Designing a nanobody against methylglyoxal synthase

The surface this binder covers on methylglyoxal synthase from Maridesulfovibrio salexigens consists mainly of a helix and the loop that follows it. Acidic side chains lie among hydrophobic ones there.

The target sequence is: MSKVKNIAVVAHDNCKKELLDFVDCNHNILSRHNLVATGTTGGLVEKMIMERVEQKADEGYEFKPVNRMKSGPLGGDQQLGAMISEGKIDVLIFFWDPMQPQPHDVDVKALLRLAVLYNIPTASNRSTAEFLISSPFFEGEFQRKETDFSSYTQRKL

The starting nanobody is: QLQLVESGGGLVQAGGSMRLSCAASRNPDIYSHGWHRQAPGKQRELVAKIYDGEIYYADSVKGRFTISRDNTKNTVYLQMNSLKVEDTAVYYCAAISRYPIRLYWGQGTQVTVSS

Predicted starting complex, target first:
């Protein structure tokens, strides 16, 4: 049996429409997992999911609750970074805008650095997200190799 | 789990009025609560709903039907005025919960409008 995953979904303003379309197109798969989202993105995702649930009219279709964090400007990226460092995020889908400076660009880089540090499967664009979600490892058994930090944490100071 | 119980259906003459009720279980984490109907040989259609602080009505019932909610009883009402033969259908209560995000249906109540 596959494990329910915690999937972070984050988008800059100009990328929110594409993230919403990705979630809508893949709602059957994503409904079986926990979504974690920053503030405004989380609200938009939740609303879209509720509308799709209503449009389908199928009994038995359900979507797990969306865990909504603060918006990025109010510390949502830091909340998500804490979850990553605690091993609470299994997949990061973060559509960011490379063409428009954001007040929080350093927060984006910090988040992506943590994803690398903890070896979190990460998609920063639609194409990579499509590859991730179509992989048999997305819902199948996959044991992420965890980095051994013992040489660092046990060093003499 | 969320349970929905409709009441208030029956037979009414054209031009008359009828009020439907839908009581939800004691777990009131409801995002959307409202009514659909299915006429004989037709697909189920949304009639009215209350969701996220807003109210929706289908064009065919605007001005004739009014939806309201009593939060103390977790109950939604559909007041149907100026009923037409075309309003004859099985009326289903529907709700979308928030935790989990899921659609629930009532058993349906028959409304028959005679000429």
């Amino acid at each position: 049996m596959s494990k329910v995953k915690n999937i972070a979904v984050v988008a800059h303003d100009n990328c929110k429409k594409e993230l919403l379309d990705f979630v809508d197109c893949n709602h059957n798969i994503l409904s079986r997992h926990n979504l974690v989202a920053t503030g405004t993105t989380g609200g938009l995702v939740e609303k879209m999911i509720m509308e799709r649930v209503e449009q389908k009219a199928d009994e038995g279709y359900e979507f797990k609750p969306v865990n909504r964090m603060k918006s990025g400007p109010l510390g949502g990226d830091q909340q998500l970074g804490a979850m990553i460092s605690e091993g609470k995020i299994d997949v990061l889908i973060f559509f960011w805008d490379p063409m428009q400076p954001q007040p929080h660009d350093v927060d984006v880089k910090a988040l992506l650095r943590l994803a690398v540090l903890y070896n979190i499967p990460t998609a920063s664009n639609r194409s990579t997200a499509e590859f991730l979600i179509s992989s048999p490892f997305f819902e199948g058994e996959f044991q992420r190799k965890e980095t051994d930090f013992s040489s660092y944490t046990q060093r003499k100071l | 789990q969320l349970q929905l119980v409709e009441s208030g259906g029956g037979l009414v003459q054209a031009g008359g009025s009828m009020r439907l009720s839908c009581a939800a279980s004691r777990n009131p984490d409801i995002y959307s609560h409202g009514w659909h109907r299915q006429a004989p040989g037709k697909q189920r259609e949304l009639v009215a709903k209350i969701y996220d602080g807003e109210i929706y009505y289908a064009d065919s019932v605007k001005g004739r039907f009014t939806i309201s909610r009593d939060n103390t009883k977790n109950t939604v009402y559909l007041q149907m005025n100026s009923l037409k033969v075309e309003d004859t259908a099985v009326y289903y209560c529907a709700a979308i919960s928030r935790y989990p995000i899921r659609l629930y249906w009532g058993q349906g109540t028959q409304v028959t409008v005679s000429s």

Residues are numbered sequentially along each chain, rather than by an antibody convention. All structures and binding effects here are computed, so experiments might show something different. Each round mutates the baseline, meaning the best design so far.

Q: In round 1, binder Pro100, in the CDR3 loop, rests against target Glu62. Say whether Pro100 to Ile raises predicted binding.

A: It doesn't; predicted binding is flat, and the baseline stays. Ile100 lies against target Pro65 instead, while binder Tyr99 loses that contact. Binder Arg98 reaches target Glu46, and binder Trp105 leaves target Ala57. The gains and losses seem to cancel.

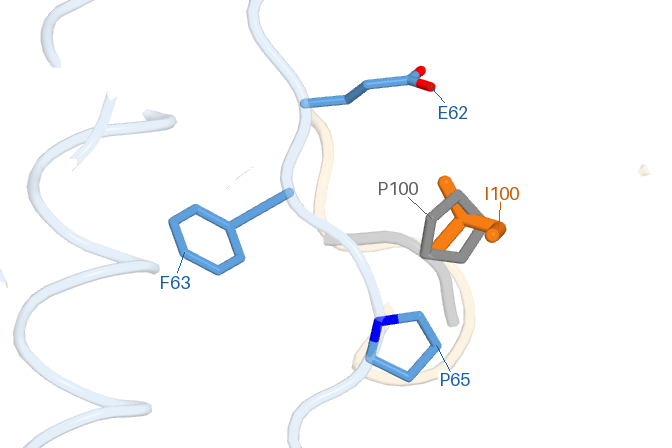
Pro100 to Ile, with the old side chain gray, the new one orange, and target Glu62, Phe63 and Pro65 blue. Each close-up shows one of several predicted models, with close polar atoms joined by dashes; a bond that most other predictions lack is treated as absent in the text.

Q: Round 2 changes binder Ile101 to Tyr and Arg102 to Tyr, both in CDR3. Ile101 touches target Ile49 and Phe63 and shares a backbone hydrogen bond with Phe63, while Arg102 forms a salt bridge with target Glu62. By your best estimate, does the pair strengthen, weaken or preserve binding?

A: It weakens binding greatly, by this prediction, and is dropped. The mutant cannot be placed reliably on the target, so its contacts are unknown. Losing the positive charge while crowding in two rings may be responsible, but neither mutation can be blamed alone.

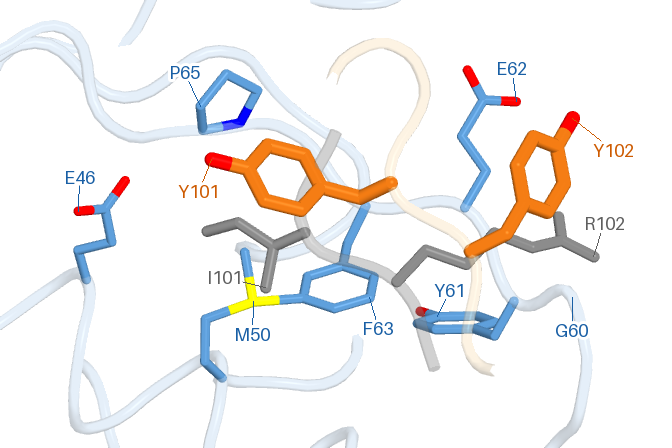
Ile101 to Tyr and Arg102 to Tyr, with target residues including Met50, Glu62 and Phe63.

Q: Round 3 changes binder Tyr99 to Thr and Leu103 to Met, also in CDR3. Tyr99 leans on target Pro65, and Leu103 only grazes target Val53, Glu54, Ala57 and Tyr61. Compared with the baseline, has this version improved binding?

A: Yes, predicted binding has improved, and both mutations enter the baseline. Thr99 still meets Pro65, Met103 settles against Glu54 and Ala57, and binder Arg102 gains a hydrogen bond to the backbone of target Gly60. Flexible methionine may fit the helix better than branched leucine, though this round cannot separate the two mutations.

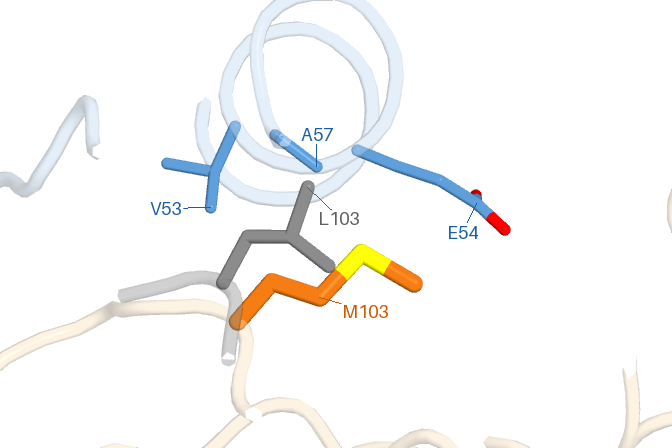
Leu103 to Met, with target Val53, Glu54 and Ala57.

Q: In round 4, binder Thr99 touches target Pro65. Is this binder improved by Thr99 to Phe?

A: It appears not; predicted binding hardly changes, and Thr99 stays. Phe99 also touches Pro65, while binder Arg102 loses its hydrogen bond to target Gly60 and binder Trp105 leaves target Ala57. A ring apparently offers no net advantage here.

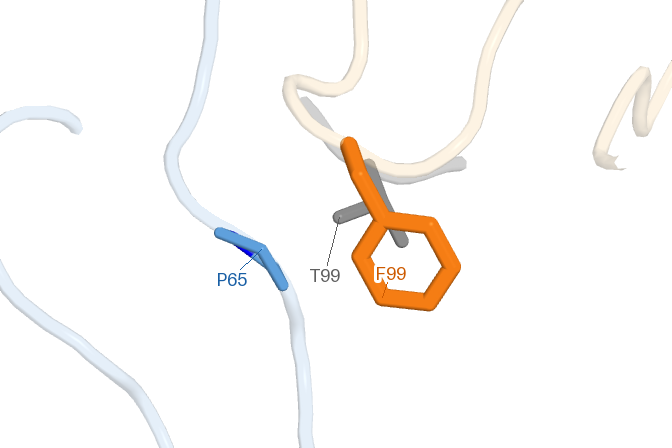
Thr99 to Phe, with target Pro65.

Q: Round 5 changes binder Thr99 to Arg and Ile101 to Tyr. Thr99 meets target Pro65; Ile101 sits against target Ile49, Met50 and Phe63, with its backbone bonded to that of Phe63. Say whether the pair raises binding.

A: It doesn't; it lowers predicted binding and is set aside. Arg99 keeps the Pro65 contact. Tyr101 retains the isoleucine's contacts, spreads onto target Glu46, Lys64, Pro65 and Val66, and hydrogen bonds to the Val66 backbone. However, binder Met103 loses target Glu54, and binder Trp105 loses target Ala57. The larger ring may lever that stretch off the helix, although Arg99 could contribute.

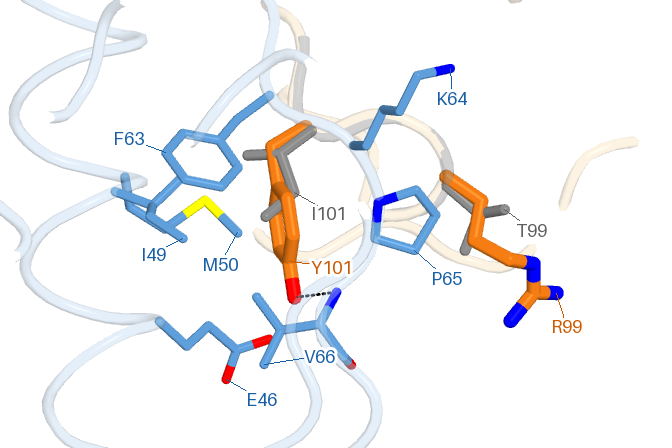
Ile101 to Tyr and Thr99 to Arg, with target residues including Ile49, Phe63, Pro65 and Val66.

Q: Round 6 returns binder Thr99, which rests on target Pro65, to Tyr. Would you estimate that this strengthens, weakens or preserves binding?

A: It preserves binding, by this prediction, so the baseline keeps Thr99. Tyr99 touches Pro65, and binder Arg102 loses its hold on target Gly60 at little apparent cost. This variant differs from the start only by Leu103 to Met, which points to that mutation as the source of the gain in round 3.

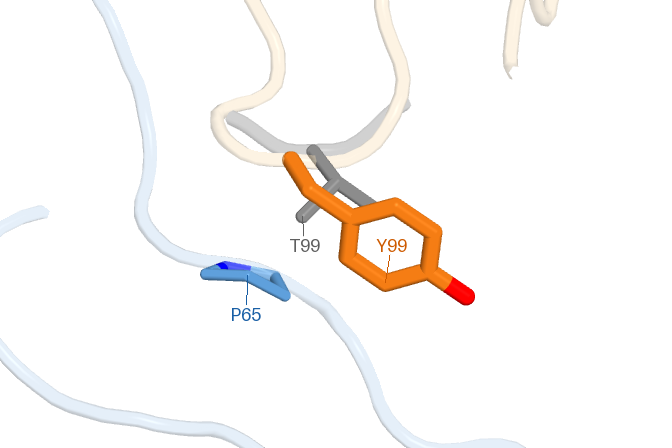
Thr99 to Tyr, with target Pro65.

Q: In round 7, binder Met103 lies against target Glu54 and Ala57. Does the Met103 to Trp version bind better than the baseline?

A: No, predicted binding has declined, and Met103 stays. Trp103 touches target Val53, Glu54 and Ala57 and hydrogen bonds to the Val53 backbone. Meanwhile, binder Arg98 loses a salt bridge with target Glu46, and binder Arg102 parts from target Gly60. The bulky, rigid ring probably makes its contacts at the expense of the rest of CDR3.

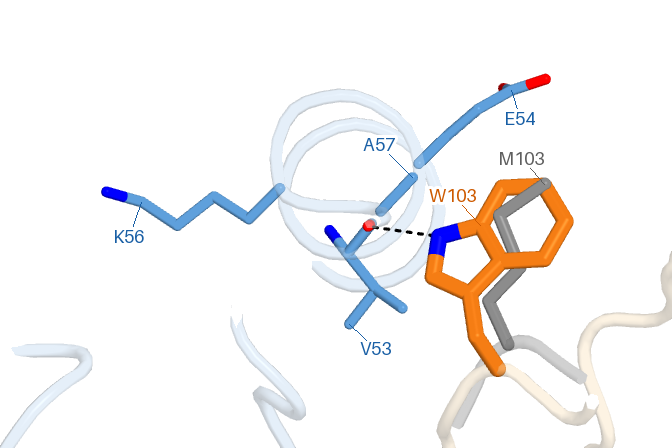
Met103 to Trp, with target Val53, Glu54, Lys56 and Ala57.

Q: Round 8 concerns the CDR1 loop, where binder Tyr31 touches target Met50. Is this binder improved by Tyr31 to Leu?

A: It appears so; predicted binding is stronger, and Leu31 joins the baseline. It contacts target Glu46 as well as Met50, and binder Tyr51 gains a hydrogen bond to Glu46. A smaller hydrophobic side chain plausibly suits the methionine while leaving room for that bond to form.

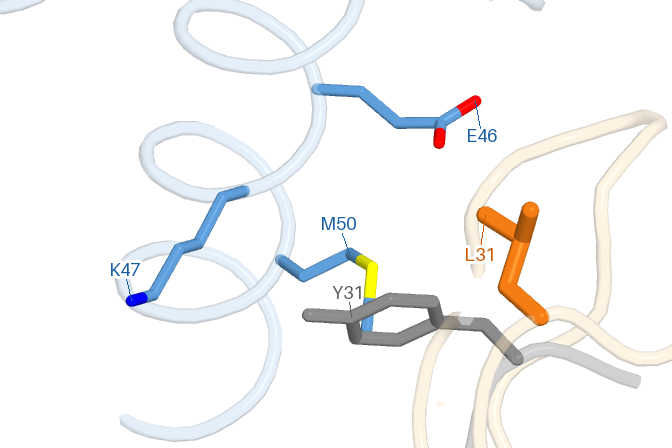
Tyr31 to Leu, with target Glu46, Lys47 and Met50.

Q: In round 9, binder Ile96 of CDR3 rests on target Met50. Say whether Ile96 to Val raises binding.

A: It doesn't; computed binding is flat, and Ile96 remains. Val96 touches target Met50 and Glu54. Binder Ser32 takes over from Leu31 against Met50, binder Ile101 reaches target Val53, and binder Thr99 leaves target Pro65. The interface seems to absorb the loss of one carbon by rearranging.

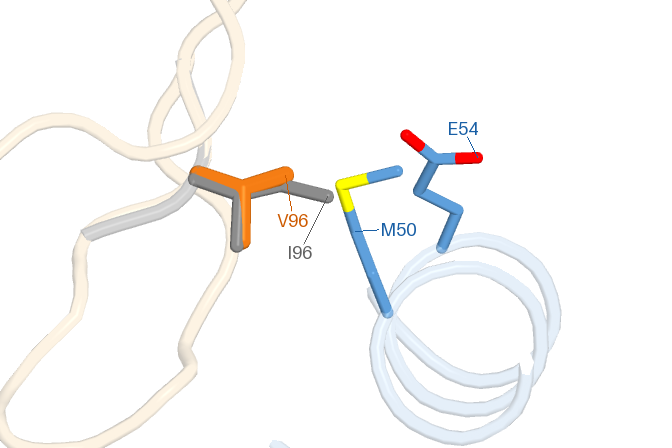
Ile96 to Val, with target Met50 and Glu54.

Q: Round 10 changes binder Met103, which contacts target Glu54 and Ala57, to Ala. What is your best estimate: does this strengthen, weaken or preserve binding?

A: It strengthens binding slightly, by this prediction, and Ala103 is carried forward. The alanine sits against target Val53 and Glu54, and binder Ile96 and Ile101 now reach Val53 too. A small side chain may let its hydrophobic neighbours draw closer to the helix.

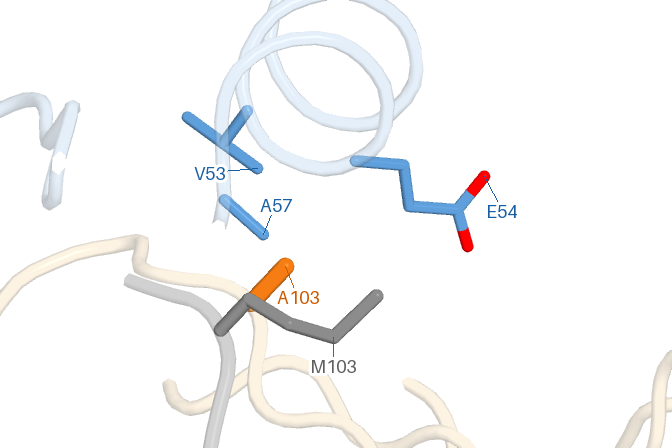
Met103 to Ala, with target Val53, Glu54 and Ala57.

Q: In round 11, binder Ala103 touches target Val53 and Glu54. Compared with the baseline, has the Ala103 to Leu version improved binding?

A: No, predicted binding has declined, so Ala103 stays. Leu103 meets target Ala57 instead, and binder Ile96 and Ile101 both lose Val53. Binder Lys49 gains a salt bridge with Glu54, and binder Arg102 and Trp105 gain contacts with target Gly60 and Ala57 respectively, but these do not compensate. Leucine's branched bulk probably holds CDR3 away from Val53.

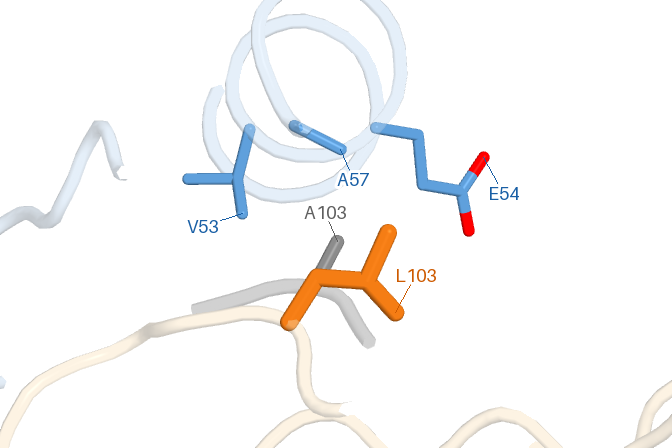
Ala103 to Leu, with target Val53, Glu54 and Ala57.

Q: In round 12, binder Pro100 lies against target Glu62. Is this binder improved by Pro100 to His?

A: It appears not; predicted binding worsens sharply, and Pro100 is kept. His100 merely brushes target Phe63. Binder Tyr51 loses its hydrogen bond to target Glu46, and binder Ile96 and Thr99 leave target Val53 and Pro65 respectively. Binder Ser32 gains contacts with target Met50 and Glu54, and binder Lys49 pairs with Glu54. Since isoleucine is tolerated in round 1, the trouble may be the polar ring's poor fit more than the loss of proline's rigidity.

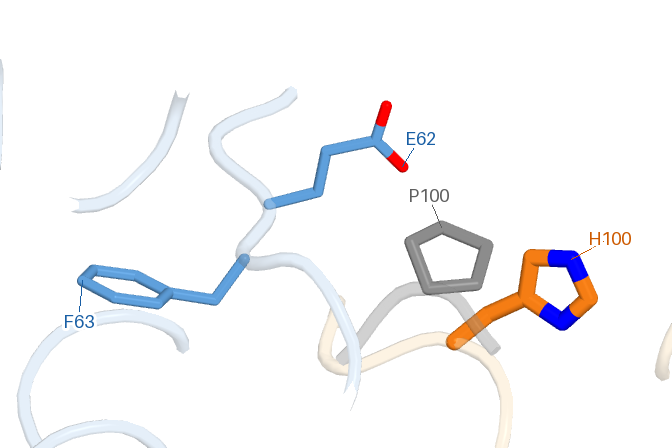
Pro100 to His, with target Glu62 and Phe63.

Q: In round 13, binder Tyr51 of the CDR2 loop hydrogen bonds to target Glu46 and touches target Lys47 and Met50. Say whether Tyr51 to Glu raises binding.

A: It doesn't; predicted binding is level, and Tyr51 stays. Glu51 keeps only the Met50 contact, and binder Ile96 leaves target Glu54. The contacts do not explain why this costs so little, but it suggests that the hydrogen bond is not the main benefit of round 8.

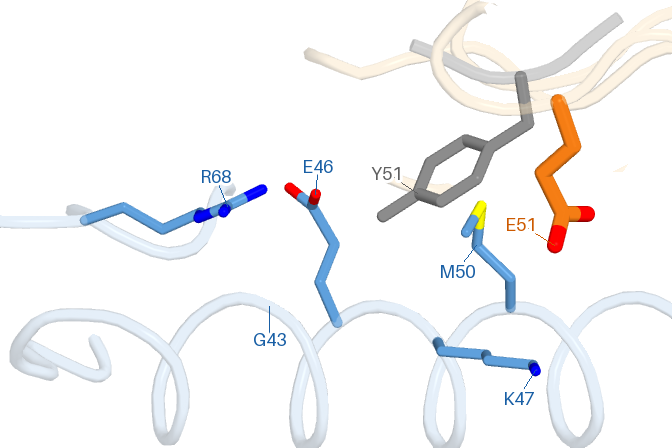
Tyr51 to Glu, with target residues including Glu46, Lys47 and Met50.

Q: Round 14 changes binder Ile30, a CDR1 residue with no lasting target contact, to Phe. Would you estimate that this strengthens, weakens or preserves binding?

A: It preserves binding, by this prediction, and the baseline is unchanged. Phe30 likewise finds no stable partner, although binder Trp105 gains a hydrogen bond to the backbone of target Glu54. Position 30 probably lies too far from the target for the ring to matter.

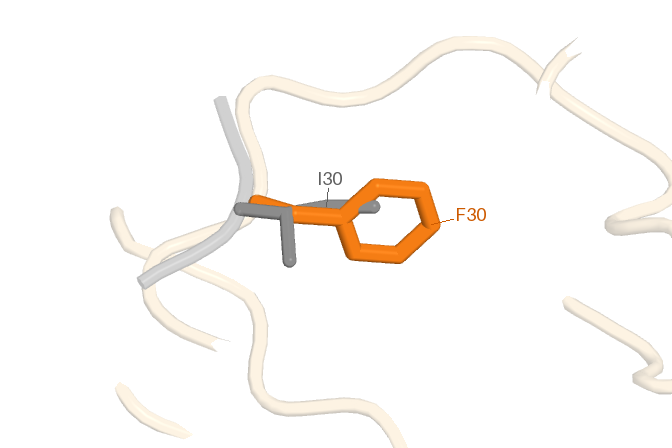
Ile30 to Phe, with no target residue near enough to be drawn.

Q: In round 15, binder Leu31 sits against target Glu46 and Met50. Does the Leu31 to Arg version bind better than the baseline?

A: No, predicted binding has declined steeply, and Leu31 remains. Arg31 touches Met50 and forms a salt bridge with Glu46, but also comes close to target Arg68. Binder Tyr51 loses its bond to Glu46, binder Ile101 and Arg102 leave target Pro65 and Gly60 respectively, and binder His36 and Lys49 engage target Glu54. Repulsion between the arginines may outweigh the salt bridge and shift the binder.

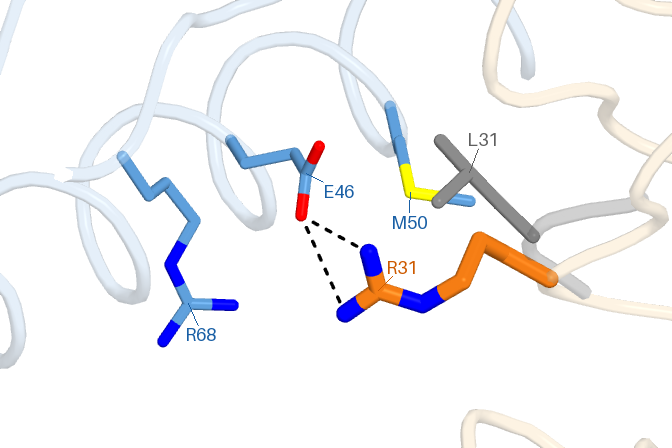
Leu31 to Arg, with target Glu46, Met50 and Arg68.

Q: Round 16 changes binder Arg102 to Leu and Ala103 to Val. Arg102 touches target Gly60 and forms a salt bridge with target Glu62; Ala103 meets target Val53 and Glu54. Is this binder improved by the pair?

A: It appears not; predicted binding worsens, and neither mutation is kept. Leu102 touches Glu62 but cannot pair with its charge. Val103 contacts Val53 and target Ala57, while binder Ile96 and Ile101 lose Val53. Binder Ser32 reaches target Met50, and binder Trp105 reaches Ala57. The missing salt bridge, the added bulk at 103, or both could explain the decline.

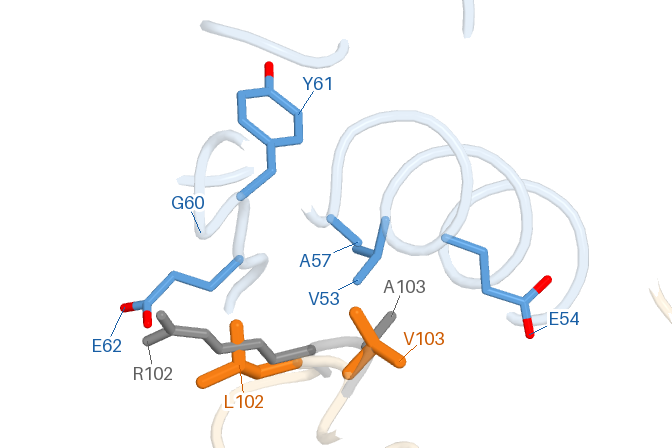
Arg102 to Leu and Ala103 to Val, with target residues including Val53, Ala57, Gly60 and Glu62.

The best design carries Tyr31 to Leu, Tyr99 to Thr and Leu103 to Ala. It is predicted to bind far better than the start, and its interface is modelled with confidence.

Its sequence is: QLQLVESGGGLVQAGGSMRLSCAASRNPDILSHGWHRQAPGKQRELVAKIYDGEIYYADSVKGRFTISRDNTKNTVYLQMNSLKVEDTAVYYCAAISRTPIRAYWGQGTQVTVSS

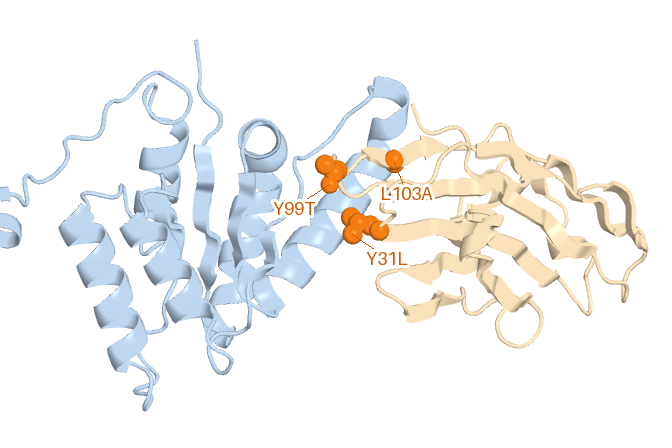
The whole final complex, with the target pale blue, the binder pale orange, and side chains that differ from the start as orange spheres.

The predictions favor a binder that lays modestly sized hydrophobic side chains on the target helix around Met50 and Val53, here through binder Leu31, Ile96, Ile101 and Ala103. At 31, leucine is preferred to tyrosine. At 103, small alanine does best, with flexible methionine close behind. The target loop is held by the backbone bond from binder Ile101 to target Phe63, while binder Arg98 and Arg102 pair with target Glu46 and Glu62 respectively. Binder positions 30, 51, 96 and 99 tolerate the single mutations tried.

On the binder, the predictions disfavor arginine at 31, histidine at 100, and leucine or tryptophan at 103. Tyrosine at 101 and replacement of Arg102 also look risky, though both appear only in paired mutations. Overall, they favor side chains that let their neighbours stay seated on the target over those that add contacts by displacing them.